# Substitutions in a nanobody designed against the glycine cleavage system transcriptional repressor

Target, the glycine cleavage system transcriptional repressor: MSTPTVREQFLVISALGANPMELTNVLCRASHENRCAVVTSRLTRHGECSALILEISGSWDALARLEGSLPSLAKKHAFTVNVVRSAALENRPQALPYVAYVSSAYRSDIINELCQFFMDHNVELENLTCDTYQAPQTGGTMLNATFTVTLPAGVQISWLRDQFLDFADALNLDALIEPWRPQNPM

Starting nanobody, numbered sequentially along the chain: QVQLVETGGGLVQPGGSLRLSCAASGFISDRHSAGWARQVPGKGLEWVSRIRPDGKLKYQDSVKGRFTISRDNAKSTVYLQMNSLKPEDTAVYYCAKPILEDGKLFKLWGQGTQVTVSS

A model of the two together, with the target as the first chain:
């Protein structure tokens, strides 16, 4: 058995549509019918709209046929679609990701301030979720955010944690950063 | 469900001392920060002190040297020792504890305890 090649080709498809089940069925069927394989998928609902991201593998010809069919499918089924060819990332040494958790009073700049902090430290972002919630005791809207990140080579977690907690103090955030655990969502 | 309950507030003369306690009714991990905030009359909510997840203690400038935060993890209790109290320390004091639940960080608040510093 041969090892995987260093670089494989994929399609990354993003789509917006009103019906999450129809959107998923149409695009995944199109993948199957063109002899492609869905490698990953993520769907989220946002009000009357749903967003779907797909990573799809296949032979060069199969991917080209699938890509060519997308405009007609989008028109027929009334959704918006974009597609990009992508290469697989090069293999890296095995390392567990970290999860940074934040909670604070709502401010519209919290997410971008945190992103800037991570960018300034060459930390790579793998996943982000955020939500708002109410704190009835204080009568305010709160924000939480969960960043799944990867540290750059040669950076000690203890040092980055100290920088992160100092940054959070300056912004009056509650924050912690821990190694990723299997029970965490990715 | 975890609930936080503050005790130890009351009326005290300027220069006096109070010790606030915040007890949790359920399990709270000792790896998270804990802290105190206050609602000063006519002003918004402001933080007072916190214990960071790494154990470092932080204080608002106006209370440094007068207030001491501590915790007893065996009792799931956080304390605020307030010395050399001033009239401007008059506020409702809230205990706060970050809780990690389903991969999200929430800030759990107590109901508050009144501290009044008056002659």
């Amino acid at each position: 058995m041969s090892t995987p090649t260093v670089r494989e080709q994929f399609l990354v498809i993003s789509a917006l549509g009103a019906n999450p089940m129809e959107l998923t069925n149409v695009l995944c069927r199109a993948s199957h019918e063109n002899r492609c394989a869905v490698v990953t998928s993520r769907l989220t609902r946002h009000g009357e709209c749903s967003a779907l991201i797909l990573e799809i593998s296949g032979s060069w010809d199969a991917l080209a046929r699938l890509e060519g069919s997308l405009p007609s499918l989008a028109k027929k089924h009334a959704f918006t679609v974009n597609v990009v060819r992508s290469a697989a990332l090069e293999n890296r040494p095995q390392a567990l990701p970290y999860v940074a958790y934040v909670s604070s009073a709502y401010r519209s700049d919290i997410i971008n301030e945190l992103c800037q902090f991570f960018m300034d430290h060459n930390v790579e972002l793998e996943n982000l979720t955020c939500d708002t919630y109410q704190a009835p005791q204080t009568g305010g809207t709160m924000l939480n955010a969960t960043f799944t990140v990867t540290l750059p080579a040669g950076v000690q977690i203890s040092w980055l944690r100290d920088q992160f907690l100092d940054f959070a103090d300056a912004l009056n955030l509650d924050a912690l950063i821990e190694p990723w655990r299997p029970q965490n969502p990715m | 469900q975890v609930q936080l309950v503050e005790t130890g507030g009351g009326l005290v003369q300027p220069g006096g001392s109070l010790r606030l306690s915040c007890a949790a009714s359920g399990f709270i991990s000792d790896r998270h920060s804990a802290g105190w905030a206050r609602q000063v009359p006519g002003k918004g909510l402001e933080w007072v002190s916190r214990i960071r997840p790494d154990g470092k203690l932080k204080y608002q400038d106006s209370v440094k040297g007068r207030f001491t935060i501590s915790r007893d993890n065996a009792k799931s209790t956080v304390y605020l020792q307030m010395n050399s109290l001033k009239p401007e320390d008059t506020a409702v004091y809230y205990c706060a504890k970050p809780i990690l639940e389903d991969g999200k960080l929430f800030k759990l608040w107590g109901q508050g305890t009144q501290v009044t510093v008056s002659s």

All structures and binding effects described here were computed, not measured.

## Round 1: H32M/R52S/L105Q

With H32M/R52S/L105Q, the binder was predicted to bind far less avidly and could not be placed reliably. In the starting parent, CDR1 H32 touched target L176, CDR2 R52 formed salt bridges with target D162, D166 and D169, and CDR3 L105 lay against target Y101–S103 and D174. Losing both charge pairing and nonpolar contact may have been responsible.

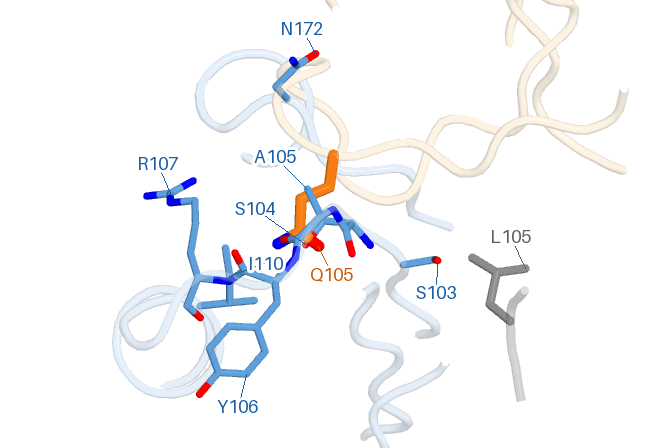
L105Q overlaid on the parent's pose near target S103, S104 and N172, with the old side chain gray, the new one orange and the target blue. In every panel, a dashed line is a polar contact in that particular model; some don't hold up in repeat predictions, and the text doesn't count them.

## Round 2: H32L/L105M/F106Y

Against the parent, H32L/L105M/F106Y won on predicted binding and was carried forward. Binder L32 and Y106 preserved contacts with target L176 and Y133, respectively. M105 occupied the leucine's site and added a backbone hydrogen bond to target N144. Its flexible side chain may have helped the loop settle, although no substitution was tested alone.

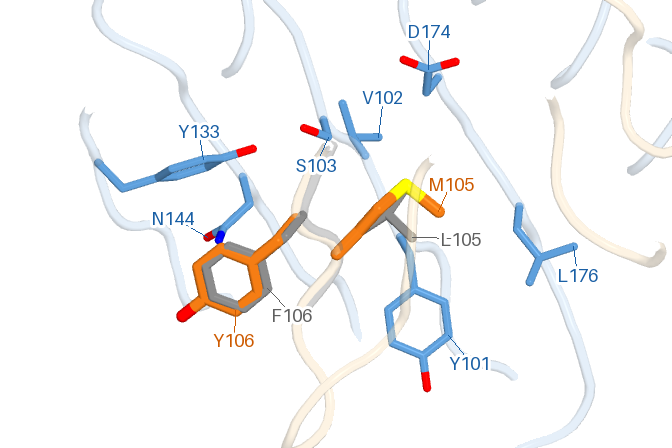
L105M/F106Y with target Y101, S103, Y133 and N144.

## Round 3: L57I

The L57I variant was about equal to the parent in predicted binding and was not retained. Neither side chain at this CDR2 position touched the target consistently, which probably explained the tie.

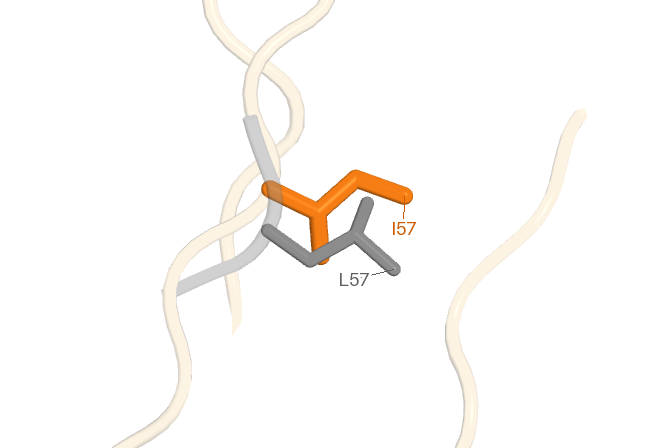
L57I, with no target residue close enough to draw.

## Round 4: M105L/Y106F

With M105L/Y106F, the binder was expected to bind far less avidly. Restoring these starting residues shifted the pose: binder L105 moved to target A105, G140 and M142, while F106 left target Y133 and only grazed A135, Q137 and M142. The contacts did not explain the shift, since both residues had fitted their sites in the starting design.

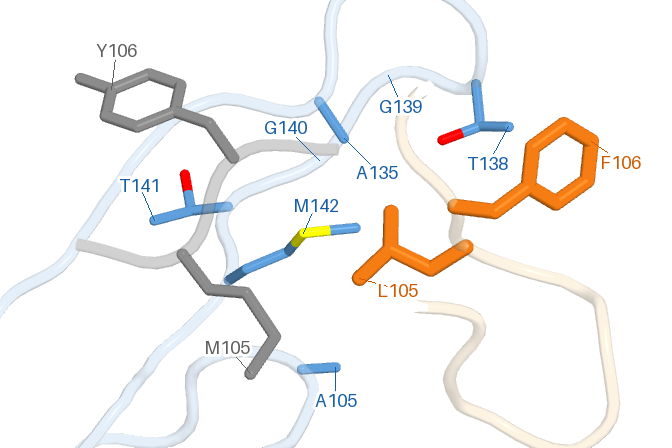
M105L/Y106F near target A105, A135 and M142, with the parent overlaid on the new pose.

## Round 5: R52H/K58R/M105H

Against the parent, R52H/K58R/M105H lost heavily on predicted binding and gave no dependable complex. Binder R52 and K58 had paired with D166 and D169 on a target helix. K58R conserved charge, but histidine may have been too short and weakly charged at 52, and too rigid and polar at 105.

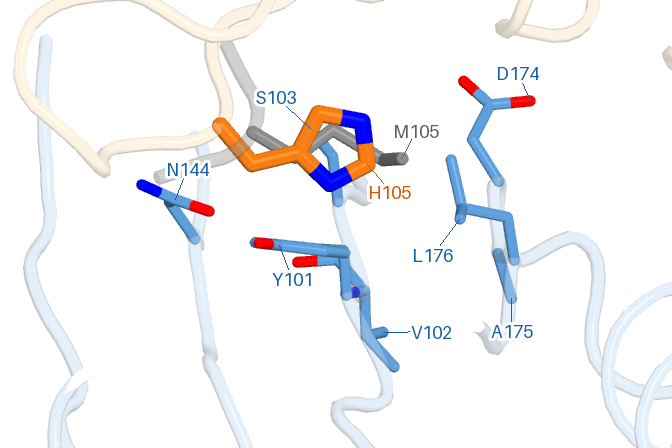
M105H with target Y101, S103, N144 and D174.

## Round 6: P53G/L100N/Y106M

The P53G/L100N/Y106M variant was predicted to be a far weaker binder, and its placement was uncertain. The parent's P53, L100 and Y106 had rested against target L165, Y101 and Y133, respectively. Removing nonpolar or aromatic surface at all these sites plausibly undermined the interface.

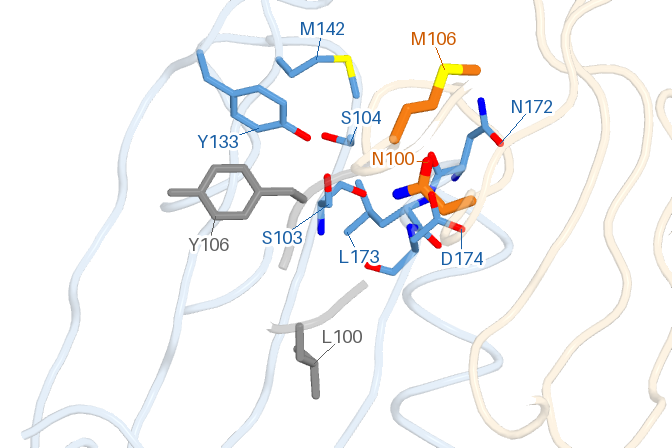
L100N/Y106M overlaid on the parent's pose near target S103, Y133 and M142.

## Round 7: K58S

With K58S, the binder was predicted to bind more avidly and became the parent. A serine hydrogen bond replaced the lysine's salt bridge to target D169. Binder R50 gained a salt bridge to target D174, although R31 approached the like-charged target R181. Removing the lysine may have eased crowding among the CDR2 positive charges.

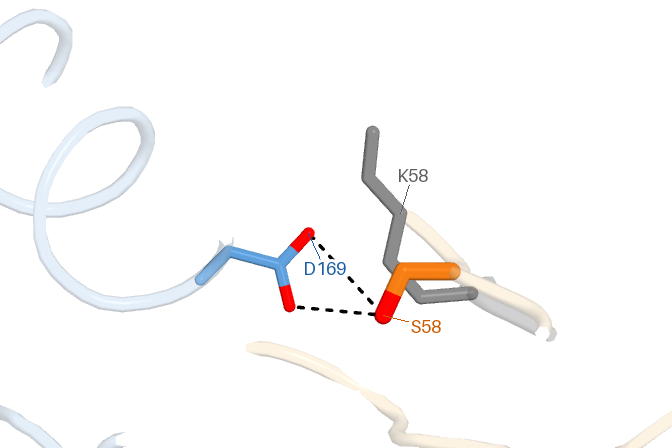
K58S with target D169.

## Round 8: L100W

Against the parent, L100W lost on computed binding. Tryptophan kept the contact with target Y101 and reached L176, and binder Y94 met target T138. However, binder L32 lost target L176, while G103 and M105 lost backbone hydrogen bonds to target T146 and N144. The larger ring probably disturbed the seating of CDR3.

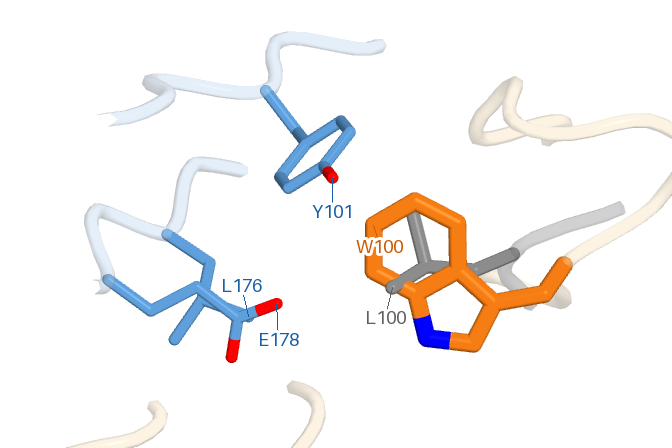
L100W with target Y101, L176 and E178.

## Round 9: S33G/P53V

The S33G/P53V variant was predicted to be a stronger binder and replaced the parent. G33 gave up a hydrogen bond to target D174, and V53 kept the contact with target L165. Framework Y94 engaged target Q137 and T138, hydrogen-bonding to the Q137 backbone, and binder R31 no longer sat near target R181. The benefit may therefore have come indirectly, through an adjusted fit.

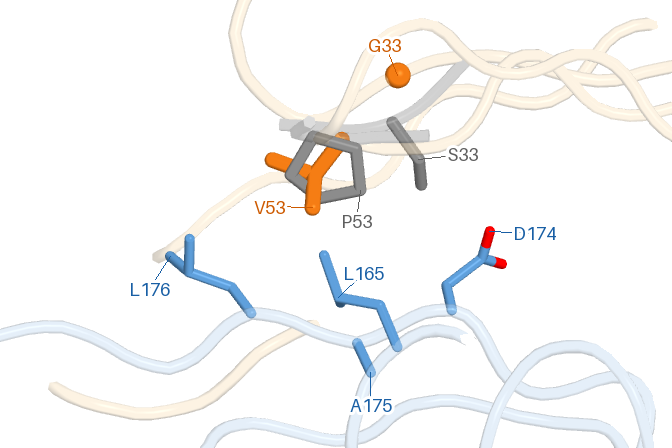
S33G/P53V with target L165, D174 and L176.

## Round 10: R50N/L100P/Y106L

With R50N/L100P/Y106L, the binder was expected to bind far less avidly, and no reliable pose emerged. Asparagine could not reproduce the salt bridges from R50 to target D169 and D174. Proline may also have distorted CDR3 near target Y101, while Y106L removed the ring facing target Y133.

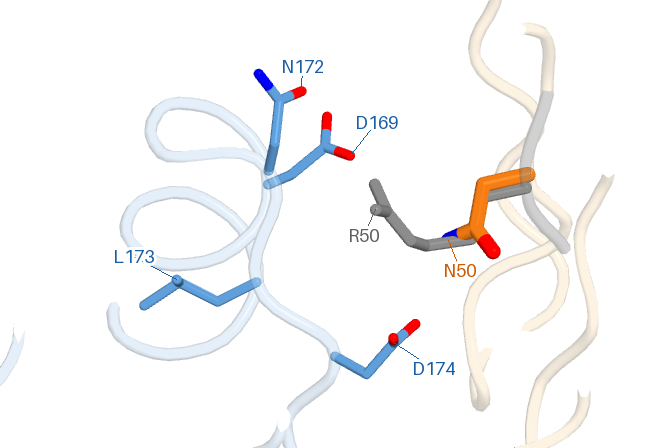
R50N with target D169, N172 and D174.

## Round 11: K107W

Against the parent, K107W lost by a wide margin on predicted binding. Tryptophan kept contacts with target Y133 and M142 and hydrogen-bonded to S103 and D174, but the D174 salt bridge disappeared. Binder P98 also lost target D174, and Y94 lost its hydrogen bond. The new contacts apparently could not offset the missing charge and added bulk.

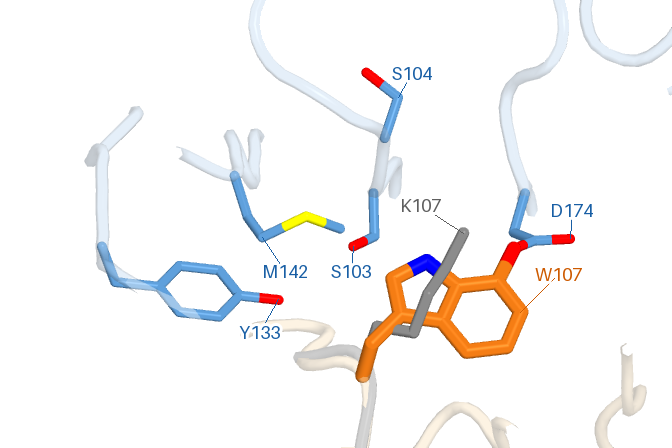
K107W with target S103, Y133, M142 and D174.

## Round 12: D102S/G103E/K107R

The D102S/G103E/K107R variant roughly matched the parent in modelled binding and was not retained. Binder position 102 stayed without a stable contact, and E103 added a hydrogen bond to target Y101. R107 preserved the salt bridge to target D174 and bonded to the backbone of target S103 and N172. These extra hydrogen bonds brought no evident net gain.

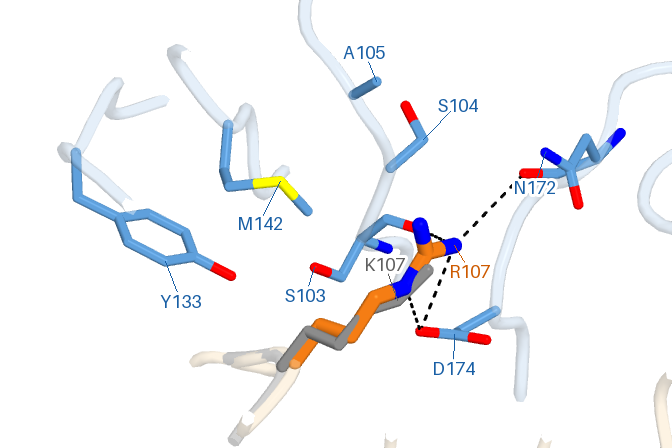
K107R with target S103, Y133, N172 and D174.

## Round 13: R31S/R52Y/L100W

With R31S/R52Y/L100W, the binder was predicted to bind far less avidly, and its position was unresolved. The substitutions removed the charges pairing R31 with target E178 and R52 with target D166 and D169. These losses may have compounded the cost of L100W, already unfavorable alone.

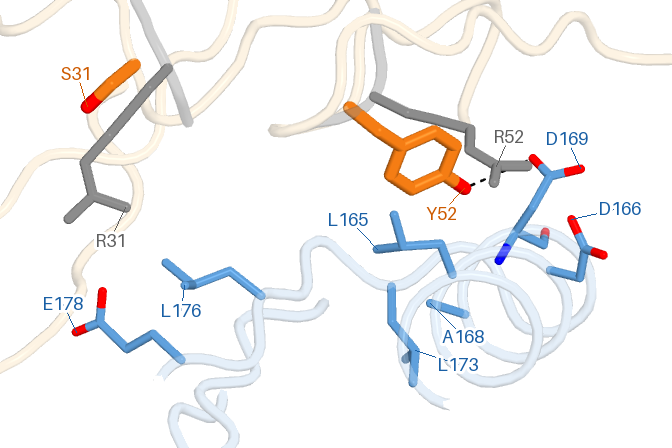
R31S/R52Y with target L165, D166, D169 and E178.

## Round 14: R31F

Against the parent, R31F roughly tied on predicted binding and was not kept. Phenylalanine made no lasting contact in place of the salt bridge to target E178, and binder L32 lost target L176. Neither interaction appeared essential.

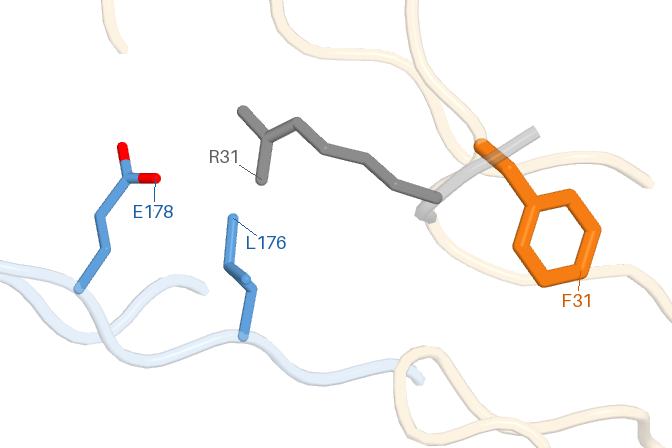
R31F with target L176 and E178.

## Round 15: R31H

The R31H variant was essentially no different in computed binding, and the parent stood. The salt bridge to target E178 was again lost without replacement, suggesting that this CDR1 pairing contributed little.

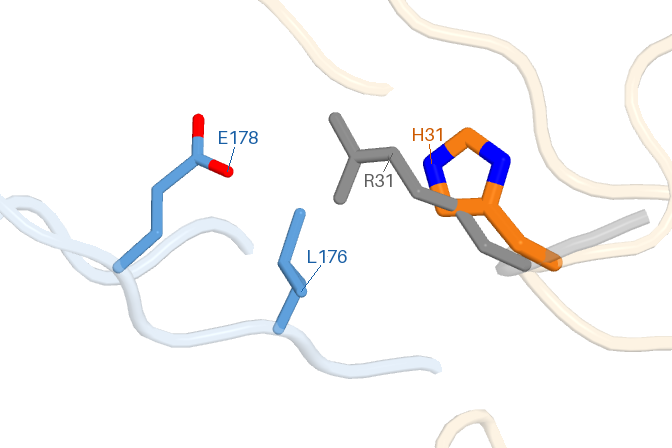
R31H with target L176 and E178.

## Round 16: V53M/M105L/K107L

With V53M/M105L/K107L, the binder was expected to bind less avidly. M53 touched target L176 instead of L165, and L105 stayed in its site but moved its backbone hydrogen bond from target N144 to S103. L107 lost the salt bridge to target D174, and binder R50 lost its hydrogen bond to target N172. The result fitted a preference for positive charge at 107 without isolating it.

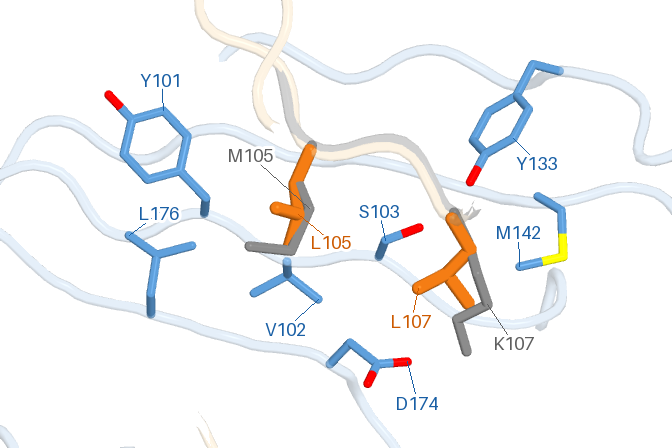
M105L/K107L with target Y101, S103, M142 and D174.

## Round 17: D54K/G103K

Against the parent, D54K/G103K lost heavily on modelled binding. K54 gained a salt bridge to target D162, and K103 reached target N184. However, binder W47 lost target N172, R50 lost its salt bridge to target D174, and R52 lost target L165. The long cationic side chains may have unsettled more valuable interactions.

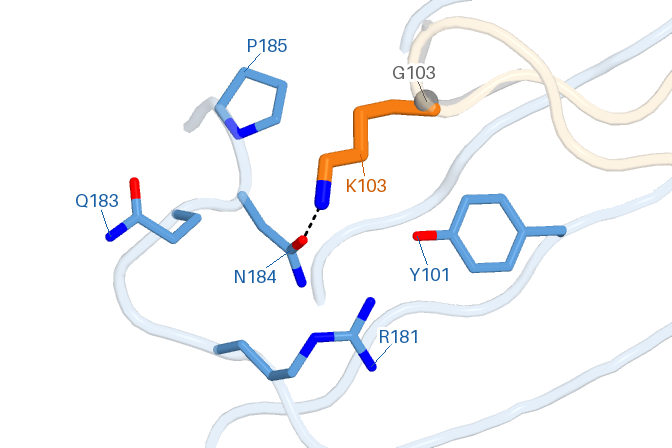
G103K with target Y101, R181 and N184.

## Round 18: R52H

The R52H variant was predicted to be a weaker binder than the parent. Histidine touched and hydrogen-bonded to target D169 but lacked the arginine's salt bridges to D166 and D169 and its contact with L165. This single substitution suggested that the acidic helix favored a long, charged side chain.

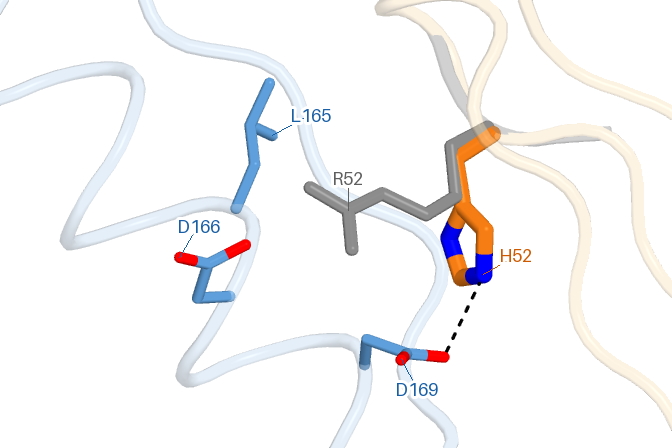
R52H with target L165, D166 and D169.

## Final design: H32L/S33G/P53V/K58S/L105M/F106Y

The best design combined the substitutions from rounds 2, 7 and 9. It gave a confidently modelled interface and was predicted to bind far better than the starting nanobody.

Final sequence: QVQLVETGGGLVQPGGSLRLSCAASGFISDRLGAGWARQVPGKGLEWVSRIRVDGKLSYQDSVKGRFTISRDNAKSTVYLQMNSLKPEDTAVYYCAKPILEDGKMYKLWGQGTQVTVSS

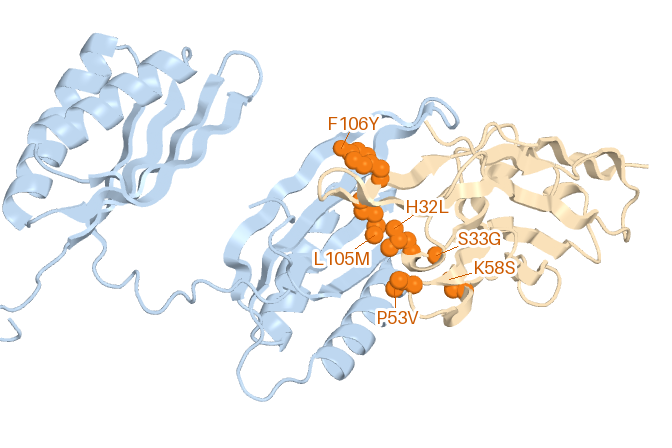
The final complex, with the target pale blue, the binder pale orange and side chains that differ from the start as orange spheres.

The predictions favored long, positively charged side chains at binder positions 50, 52 and 107, facing target D166, D169 and D174. Single substitutions supported this at 52 and 107, whereas R50 was changed only in combination. Positive charge was not useful everywhere: serine outperformed lysine at 58, and position 31 tolerated neutral residues.

Along the target strands, the favored CDR3 placed a moderately sized aliphatic L100 against target Y101, a flexible nonpolar M105 against target Y101–S103, and an aromatic Y106 against target Y133. Backbone hydrogen bonds to target Y133, N144 and T146 accompanied this fit. The binder's nonpolar L32 and V53 and small G33 were also favored, though only within combined substitutions.

The predictions argued against tryptophan at binder position 100 or 107, histidine at 52, and lysines added together at 54 and 103. Combinations placing polar residues at 105 also fared poorly. New contacts generally did not pay when they displaced the central salt bridges or the CDR3 backbone hydrogen bonds.